Client: The target is a cytidine deaminase from the Parcubacteria group: MLPDSYAVILAARAMEATKKAYAPYSNFPVGAAVAHTSKIAIGCNVENQSFGLTMCAERVAIYSAITTGWLNKTTKITALAVYAVNQDYVKPCGACLQVISEFADENTVILLMDRSNGPIKQLKFADLLPQAFSLE

The starting antibody Fv, numbered sequentially along each chain, is: VH: QVQLVQSGAEVKKPGSSVKVSCKASGGIFSRYILSWVRQAPGQGLEWMGRIILFYDAANYAQKFQGRVTITADKSTSTAYMELSSLRSEDTAVYYCARDATGKPESPGTLDYWGQGTLVTVSS VL: DIQMTQSPSSVSASVGDRVTITCRASQGISNRLAWYQQTPGKAPKLLIYAADKLQSGVPSRFSGSGSGTDFTLTISSLQPEDFATYYCQQTYSVPLTFGPGTKVDIK

A model of the two together, with the target as the first chain:
Amino acid sequence: MLPDSYAVILAARAMEATKKAYAPYSNFPVGAAVAHTSKIAIGCNVENQSFGLTMCAERVAIYSAITTGWLNKTTKITALAVYAVNQDYVKPCGACLQVISEFADENTVILLMDRSNGPIKQLKFADLLPQAFSLE
Amino acid sequence: QVQLVQSGAEVKKPGSSVKVSCKASGGIFSRYILSWVRQAPGQGLEWMGRIILFYDAANYAQKFQGRVTITADKSTSTAYMELSSLRSEDTAVYYCARDATGKPESPGTLDYWGQGTLVTVSS
Amino acid sequence: DIQMTQSPSSVSASVGDRVTITCRASQGISNRLAWYQQTPGKAPKLLIYAADKLQSGVPSRFSGSGSGTDFTLTISSLQPEDFATYYCQQTYSVPLTFGPGTKVDIK
């Protein structure tokens, strides 16, 4: 599991990213922060009137990390934090888990936060999508 | 057109749980936002929570947090609301209703409603 | 949470009358206000969204107005099928909240 100071930094970045969310169709702002060691990218959800075109915060963060140049198939995600405003410990959806799996390994950690600054919940990515790592 | 068909009336004892179903047709279920709203006899409307199918995420009103669970099965286009630790004051008609996300300025508005499910909680 | 109130709680009216129902939010909600009609034994039916926009299939005798905290539903000429209970609902933020309702009865 990750040191508390590292987890707190990522959690804060994910929570701050919610302020930029474009979620007029659900009123469900979400923020995410993805990291490889000290490198961090953030994302927020961007909704569309045609809801199938909506992009989740986790995927925006990953796409930004790739475009910025530090995330690729050989640099694995150390951690990904996700937070939904006024919600407790919301997990990535199935589509986001699938995208995360392209850049995850057995050490990748998912960080979840509650609305009341309670303990940061740390989950191994492999526990959320176990089939992705059993076929090495 | 969009239709929401709910399960039938139920009679429950205090302390038990009830699970009401809402089967959707006439649209793309994975894009729905579905709310659950209840109405006690002779009373007004009370929003309980919703599920946002695209995100696989549920939101609950504070009053029901810890007692209500809203889920869905995309393979059957069916949403579920489960209310636990039932009390006599939970006697109500329970509605599922779809959020009108397809028009500007309509999000949060409930444009299609199920027929309602009466849940009676009595000894 | 945003509290919604309605006035009056009930009104007796005759066919052909103009009926006005008001709704107030405990804080500013811009135009994020919907109106519903409910006849006894039936689910609510959406009439107005975004304070003043008429839902498809709703007769033009129904109209809505207002923004911020104060909103009005008007029925310009009451018809026999309009005897029902009317609810406002804020759509501004979760939790979504309803007004207590206004019952429109035959005089």

Consultant: All structures and binding effects here are computational predictions, not measurements.

Client: What does H:R31E + H:I52V do?

Consultant: It comes out behind in the prediction, with no reliable pose. In the baseline, H:R31 in CDR-H1 rests against target F51 and G52, and H:I52 in CDR-H2 touches target F28 and F51. Reversing the charge or shortening the isoleucine could each disturb this nonpolar patch.

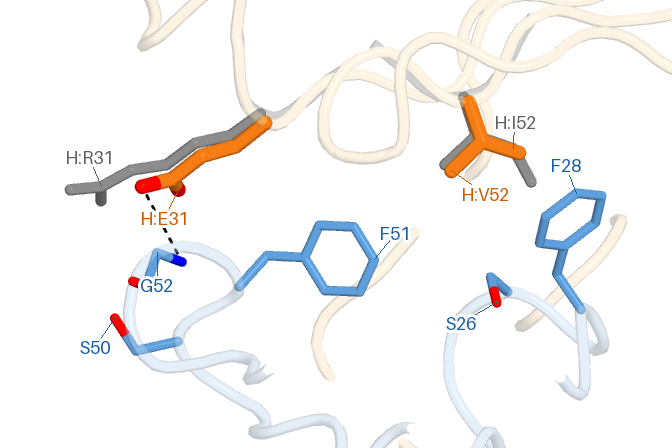
H:R31E + H:I52V near target F28, F51 and G52, with old side chains gray, new ones orange and target residues blue. The close-ups each come from a single predicted structure, whose polar contacts are dashed; the description keeps to bonds found in a majority of the models.

Client: And H:I33P + H:Y55L?

Consultant: Predicted binding is far weaker, and the pose is uncertain. H:Y55 in CDR-H2 lies against target F28, E47, T54 and C56 and hydrogen-bonds to N45 and E47, bonds a leucine side chain cannot make. Proline may also distort CDR-H1, where H:I33 meets target S26 and F51.

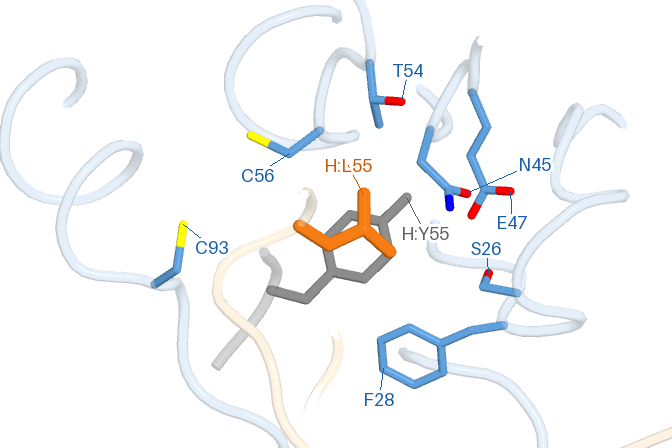
H:Y55L near target F28, N45, E47, T54 and C56.

Client: What about H:R50K + L:R32S?

Consultant: This variant falls behind in the prediction and has no dependable pose. H:R50 in CDR-H2 hydrogen-bonds to the target's S26 backbone, which shorter lysine may not reach. L:R32 in CDR-L1 has no steady target contact to lose.

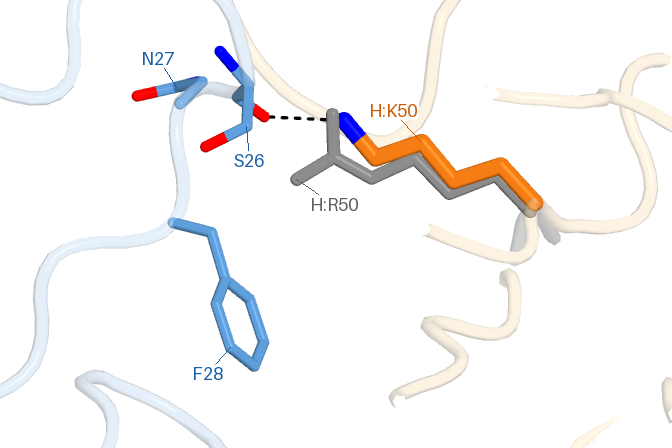
H:R50K near target S26, N27 and F28.

Client: How does H:N59Y + L:R32G fare?

Consultant: It comes out far behind in the prediction, without a trustworthy pose. H:N59 in CDR-H2 touches target F28 and hydrogen-bonds to Q87. Tyrosine may be too bulky there, though glycine could also loosen CDR-L1.

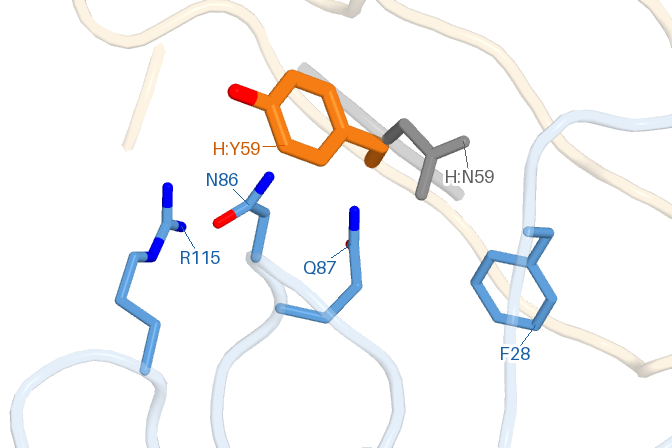
H:N59Y near target F28 and Q87.

Client: And H:R31N + H:P107R?

Consultant: Predicted binding is stronger, so this becomes the baseline. H:N31 keeps the contact with target F51 and adds a hydrogen bond to the G52 backbone. In CDR-H3, H:P107 simply rests on target P24 and Y25, whereas arginine bonds to the P24 backbone and lies along Y25 and N27. H:F54 also gains contact with target G52. Either swap could be responsible.

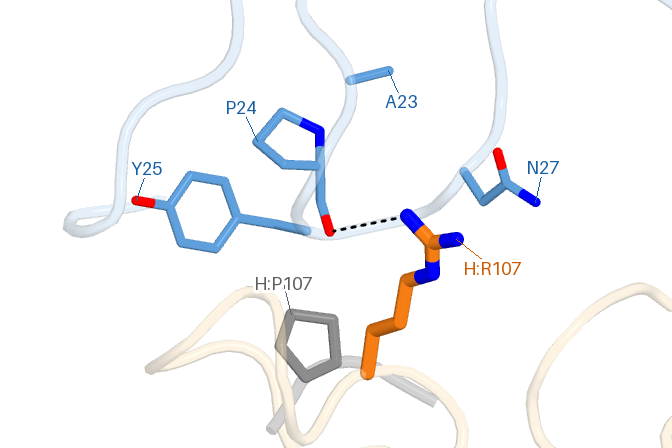
H:P107R near target P24, Y25 and N27.

Client: What happens with H:N31Q + H:R50H + H:G102L?

Consultant: Predicted binding weakens. The longer H:Q31 touches target F51 and G52 but loses the backbone hydrogen bond. H:H50 no longer bonds to target S26, and H:I52 loses target F51. H:L102 in CDR-H3 only grazes target Y25 and Q49, as glycine does, so it seems to offer little compensation.

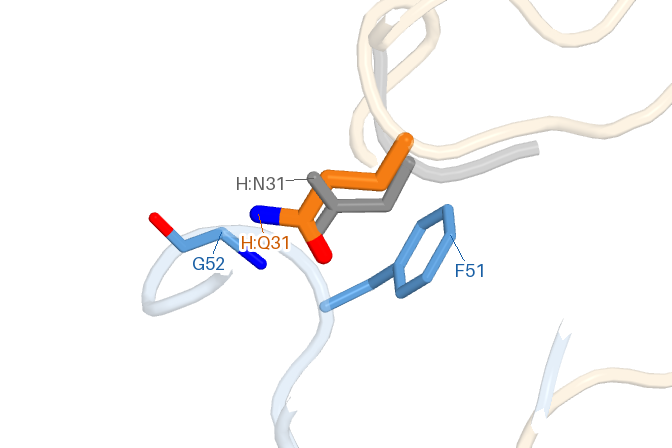
H:N31Q near target F51 and G52.

Client: What about H:T101M + L:S30D + L:R32Y?

Consultant: This comes out ahead in the prediction, and all three swaps join the baseline. H:T101 in CDR-H3 only brushes target Y25 and Q49, while flexible, nonpolar methionine reaches the F51 ring. That plausibly helps, even as H:R107 loses its bond to target P24. Neither CDR-L1 position contacts the target steadily before or after, so their share is unclear.

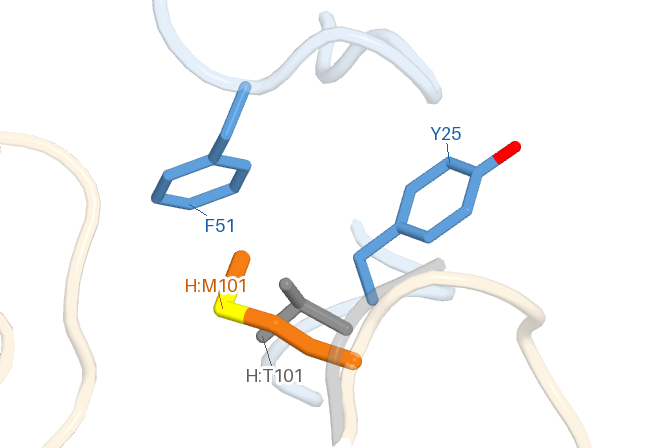
H:T101M near target Y25 and F51.

Client: And H:A57V + H:R107W?

Consultant: Predicted binding drops sharply, and no convincing pose emerges. H:A57 in CDR-H2 sits against target F28, and H:R107 against target N27. Branched valine or rigid tryptophan may crowd this target loop.

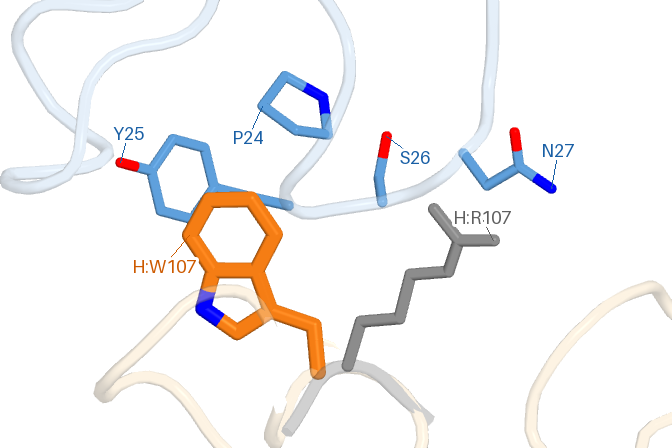
H:R107W near target P24, Y25, S26 and N27, with the variant superimposed on the baseline's pose.

Client: How about H:N31K + H:M101T + H:P104A?

Consultant: The variant comes out behind in the prediction. H:K31 touches target G52 but gives up the hydrogen bond and F51, and H:T101 loses F51 too. In CDR-H3, H:A104 keeps proline's contacts with target P24 and Y25. H:I33 gains target F51 and H:Y55 packs against target N45, apparently without offsetting the losses.

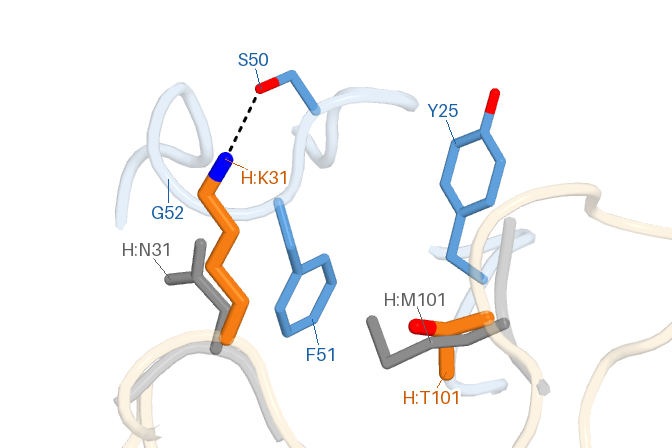
H:N31K + H:M101T near target Y25, F51 and G52.

Client: What does H:F54Y + H:D99Q do?

Consultant: It strengthens predicted binding and becomes the baseline. In CDR-H2, H:Y54 keeps phenylalanine's contacts with target F51, G52, T54 and C56, while adding hydrogen bonds to R59 and the T54 backbone. In CDR-H3, H:D99 has no steady contact, but the longer, neutral glutamine bonds to the target's Y25 backbone. H:I33 also picks up target F51. The pair does not reveal which swap matters more.

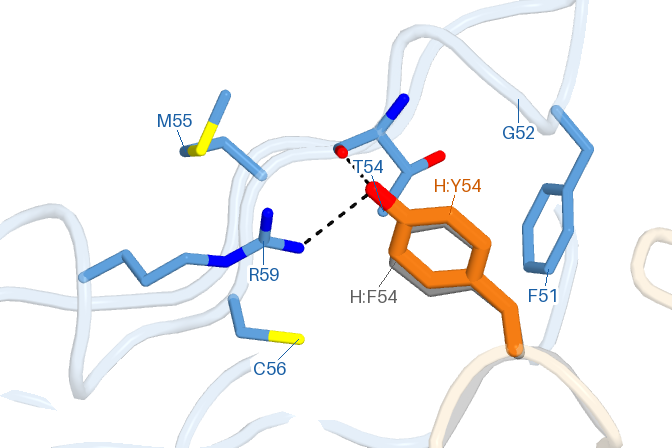
H:F54Y near target F51, G52, T54, C56 and R59.

Client: And H:Y55W + H:A58T + L:S93N?

Consultant: Predicted binding is much weaker, with no reliable pose. Tryptophan is aromatic but larger, and lacks the hydroxyl that H:Y55 can offer target N45 and E47. It is the likeliest cause, since H:A58 in CDR-H2 and L:S93 in CDR-L3 only skim target Q87 and N27, respectively.

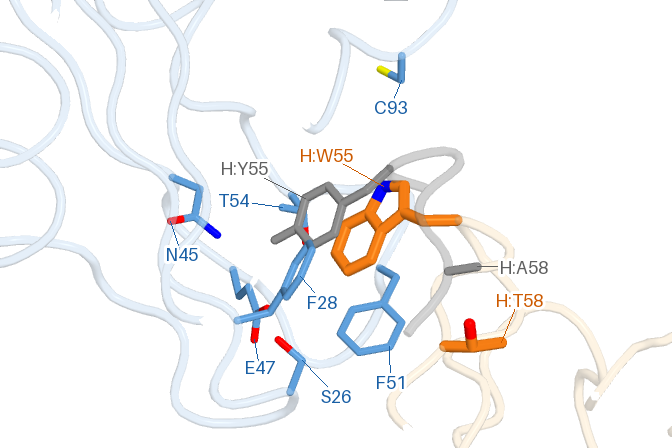
H:Y55W + H:A58T near target F28, N45 and E47.

Client: What about H:Y54E + H:Y55S?

Consultant: This lands far behind in the prediction, and its pose is unresolved. Both rings that cover target T54 and C56 are gone. Glutamate could in principle pair with target R59, and serine keeps a hydroxyl, but neither is likely to fill a tyrosine's space.

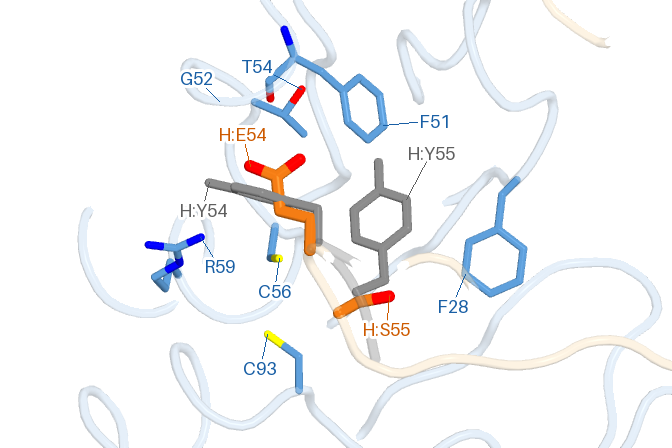
H:Y54E + H:Y55S near target F28, F51, T54, C56 and R59, with the variant superimposed on the baseline's pose.

Client: How does H:D56N + H:R107Q fare?

Consultant: Predicted binding is far weaker. H:D56 in CDR-H2 touches target C93 and hydrogen-bonds to the G94 backbone, whereas asparagine holds neither contact. H:Q107 keeps target Y25 but loses N27. Both swaps remove a charge, and either loss could matter.

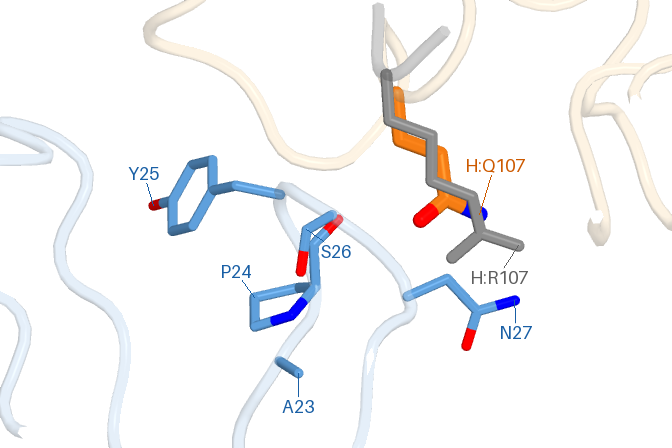
H:R107Q near target Y25 and N27.

Client: And H:R50Q + H:Y55I?

Consultant: It trails far behind in the prediction, with no dependable pose. Glutamine may be too short for H:R50's bond to target S26, and isoleucine lacks both the ring and hydroxyl that H:Y55 presents to target F28, N45 and E47.

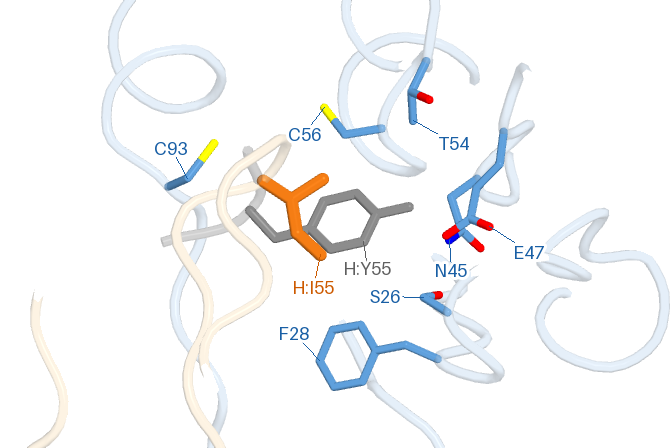
H:Y55I near target F28, N45, E47, T54 and C56.

Client: What happens with H:Y54F + H:P104A?

Consultant: Predicted binding is about the same, and the baseline stays. H:F54 loses the hydrogen bonds to target T54 and R59 but keeps the ring contacts. H:A104 still touches target P24 and Y25, and H:Y55 gains packing against target N45. This suggests the ring matters more than the hydroxyl at H:54, and that H:D99Q may explain much of the earlier gain.

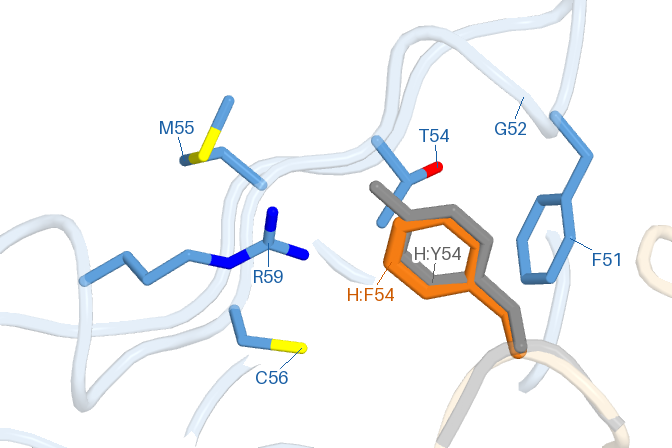
H:Y54F near target F51, T54, C56 and R59.

Client: And H:P104A + L:D30N?

Consultant: The variant comes out roughly level in the prediction and is not kept. Alanine again preserves the contacts with target P24 and Y25, and L:30 has no steady contact either way. H:P104A therefore seems an unlikely cause of the setback alongside H:N31K + H:M101T.

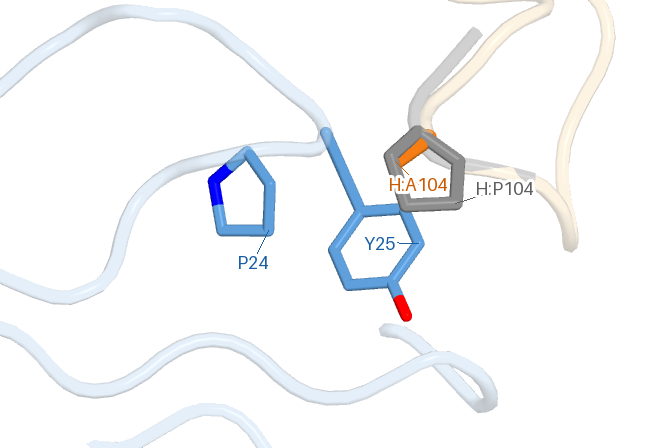
H:P104A near target P24 and Y25.

Client: What about H:R50L + H:R107N?

Consultant: Predicted binding falls steeply, leaving no trustworthy pose. Leucine cannot make H:R50's side-chain bond to target S26, and asparagine is probably too short to span target Y25 and N27 as H:R107 does.

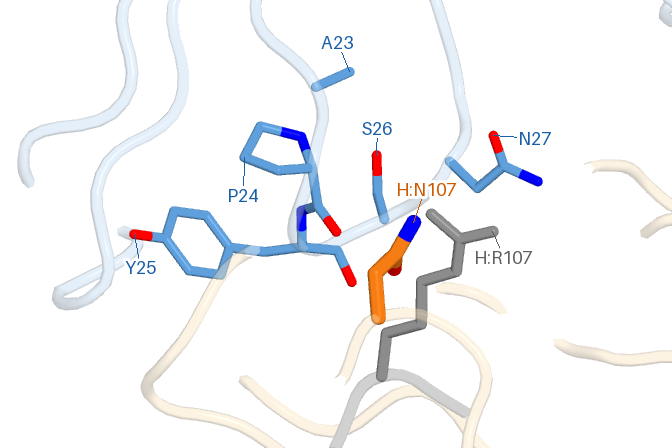
H:R107N near target Y25, S26 and N27.

Client: Which design is best overall?

Consultant: The baseline carrying H:R31N + H:F54Y + H:D99Q + H:T101M + H:P107R + L:S30D + L:R32Y. It comes out far ahead of the start in the prediction, with a confidently modelled interface: VH: QVQLVQSGAEVKKPGSSVKVSCKASGGIFSNYILSWVRQAPGQGLEWMGRIILYYDAANYAQKFQGRVTITADKSTSTAYMELSSLRSEDTAVYYCARQAMGKPESRGTLDYWGQGTLVTVSS VL: DIQMTQSPSSVSASVGDRVTITCRASQGIDNYLAWYQQTPGKAPKLLIYAADKLQSGVPSRFSGSGSGTDFTLTISSLQPEDFATYYCQQTYSVPLTFGPGTKVDIK

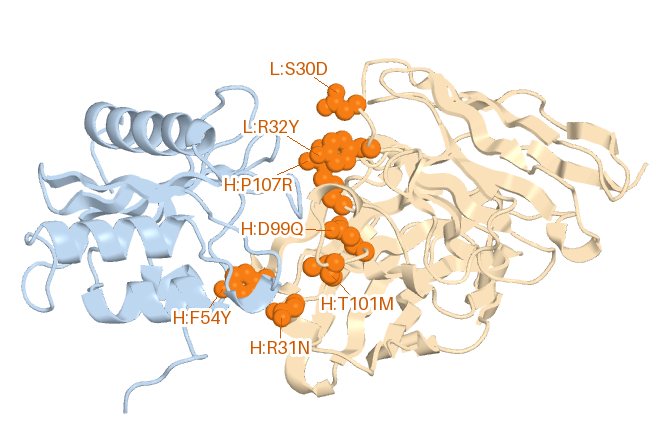
The final complex, with the target pale blue, the binder pale orange and side chains that differ from the start as orange spheres.

Client: What does this target want from a binder?

Consultant: The predictions favor neighboring aromatic rings in CDR-H2: tyrosine or phenylalanine at H:54, against helical target F51 and G52, and tyrosine at H:55, reaching target N45 and E47. Target F51 suits nonpolar partners such as H:I33, H:I52 and H:M101, with compact H:N31 alongside.

Along the target loop from P24 to F28, they favor long polar side chains: H:R50 and H:Q99 bonding to the backbone, and H:R107 lying across Y25 and N27. They also favor keeping H:D56 at target C93 and G94, and small H:A57 and H:N59 beside target F28. H:104 tolerates proline or alanine, and the light chain contributes mainly a backbone bond from L:Y92 to target N27.

Since swaps come in groups, individual roles remain inferences. The predictions argue against replacing H:Y55, H:R50 or H:R107, removing the ring at H:54 or the charge at H:56, and adding bulk beside target F28.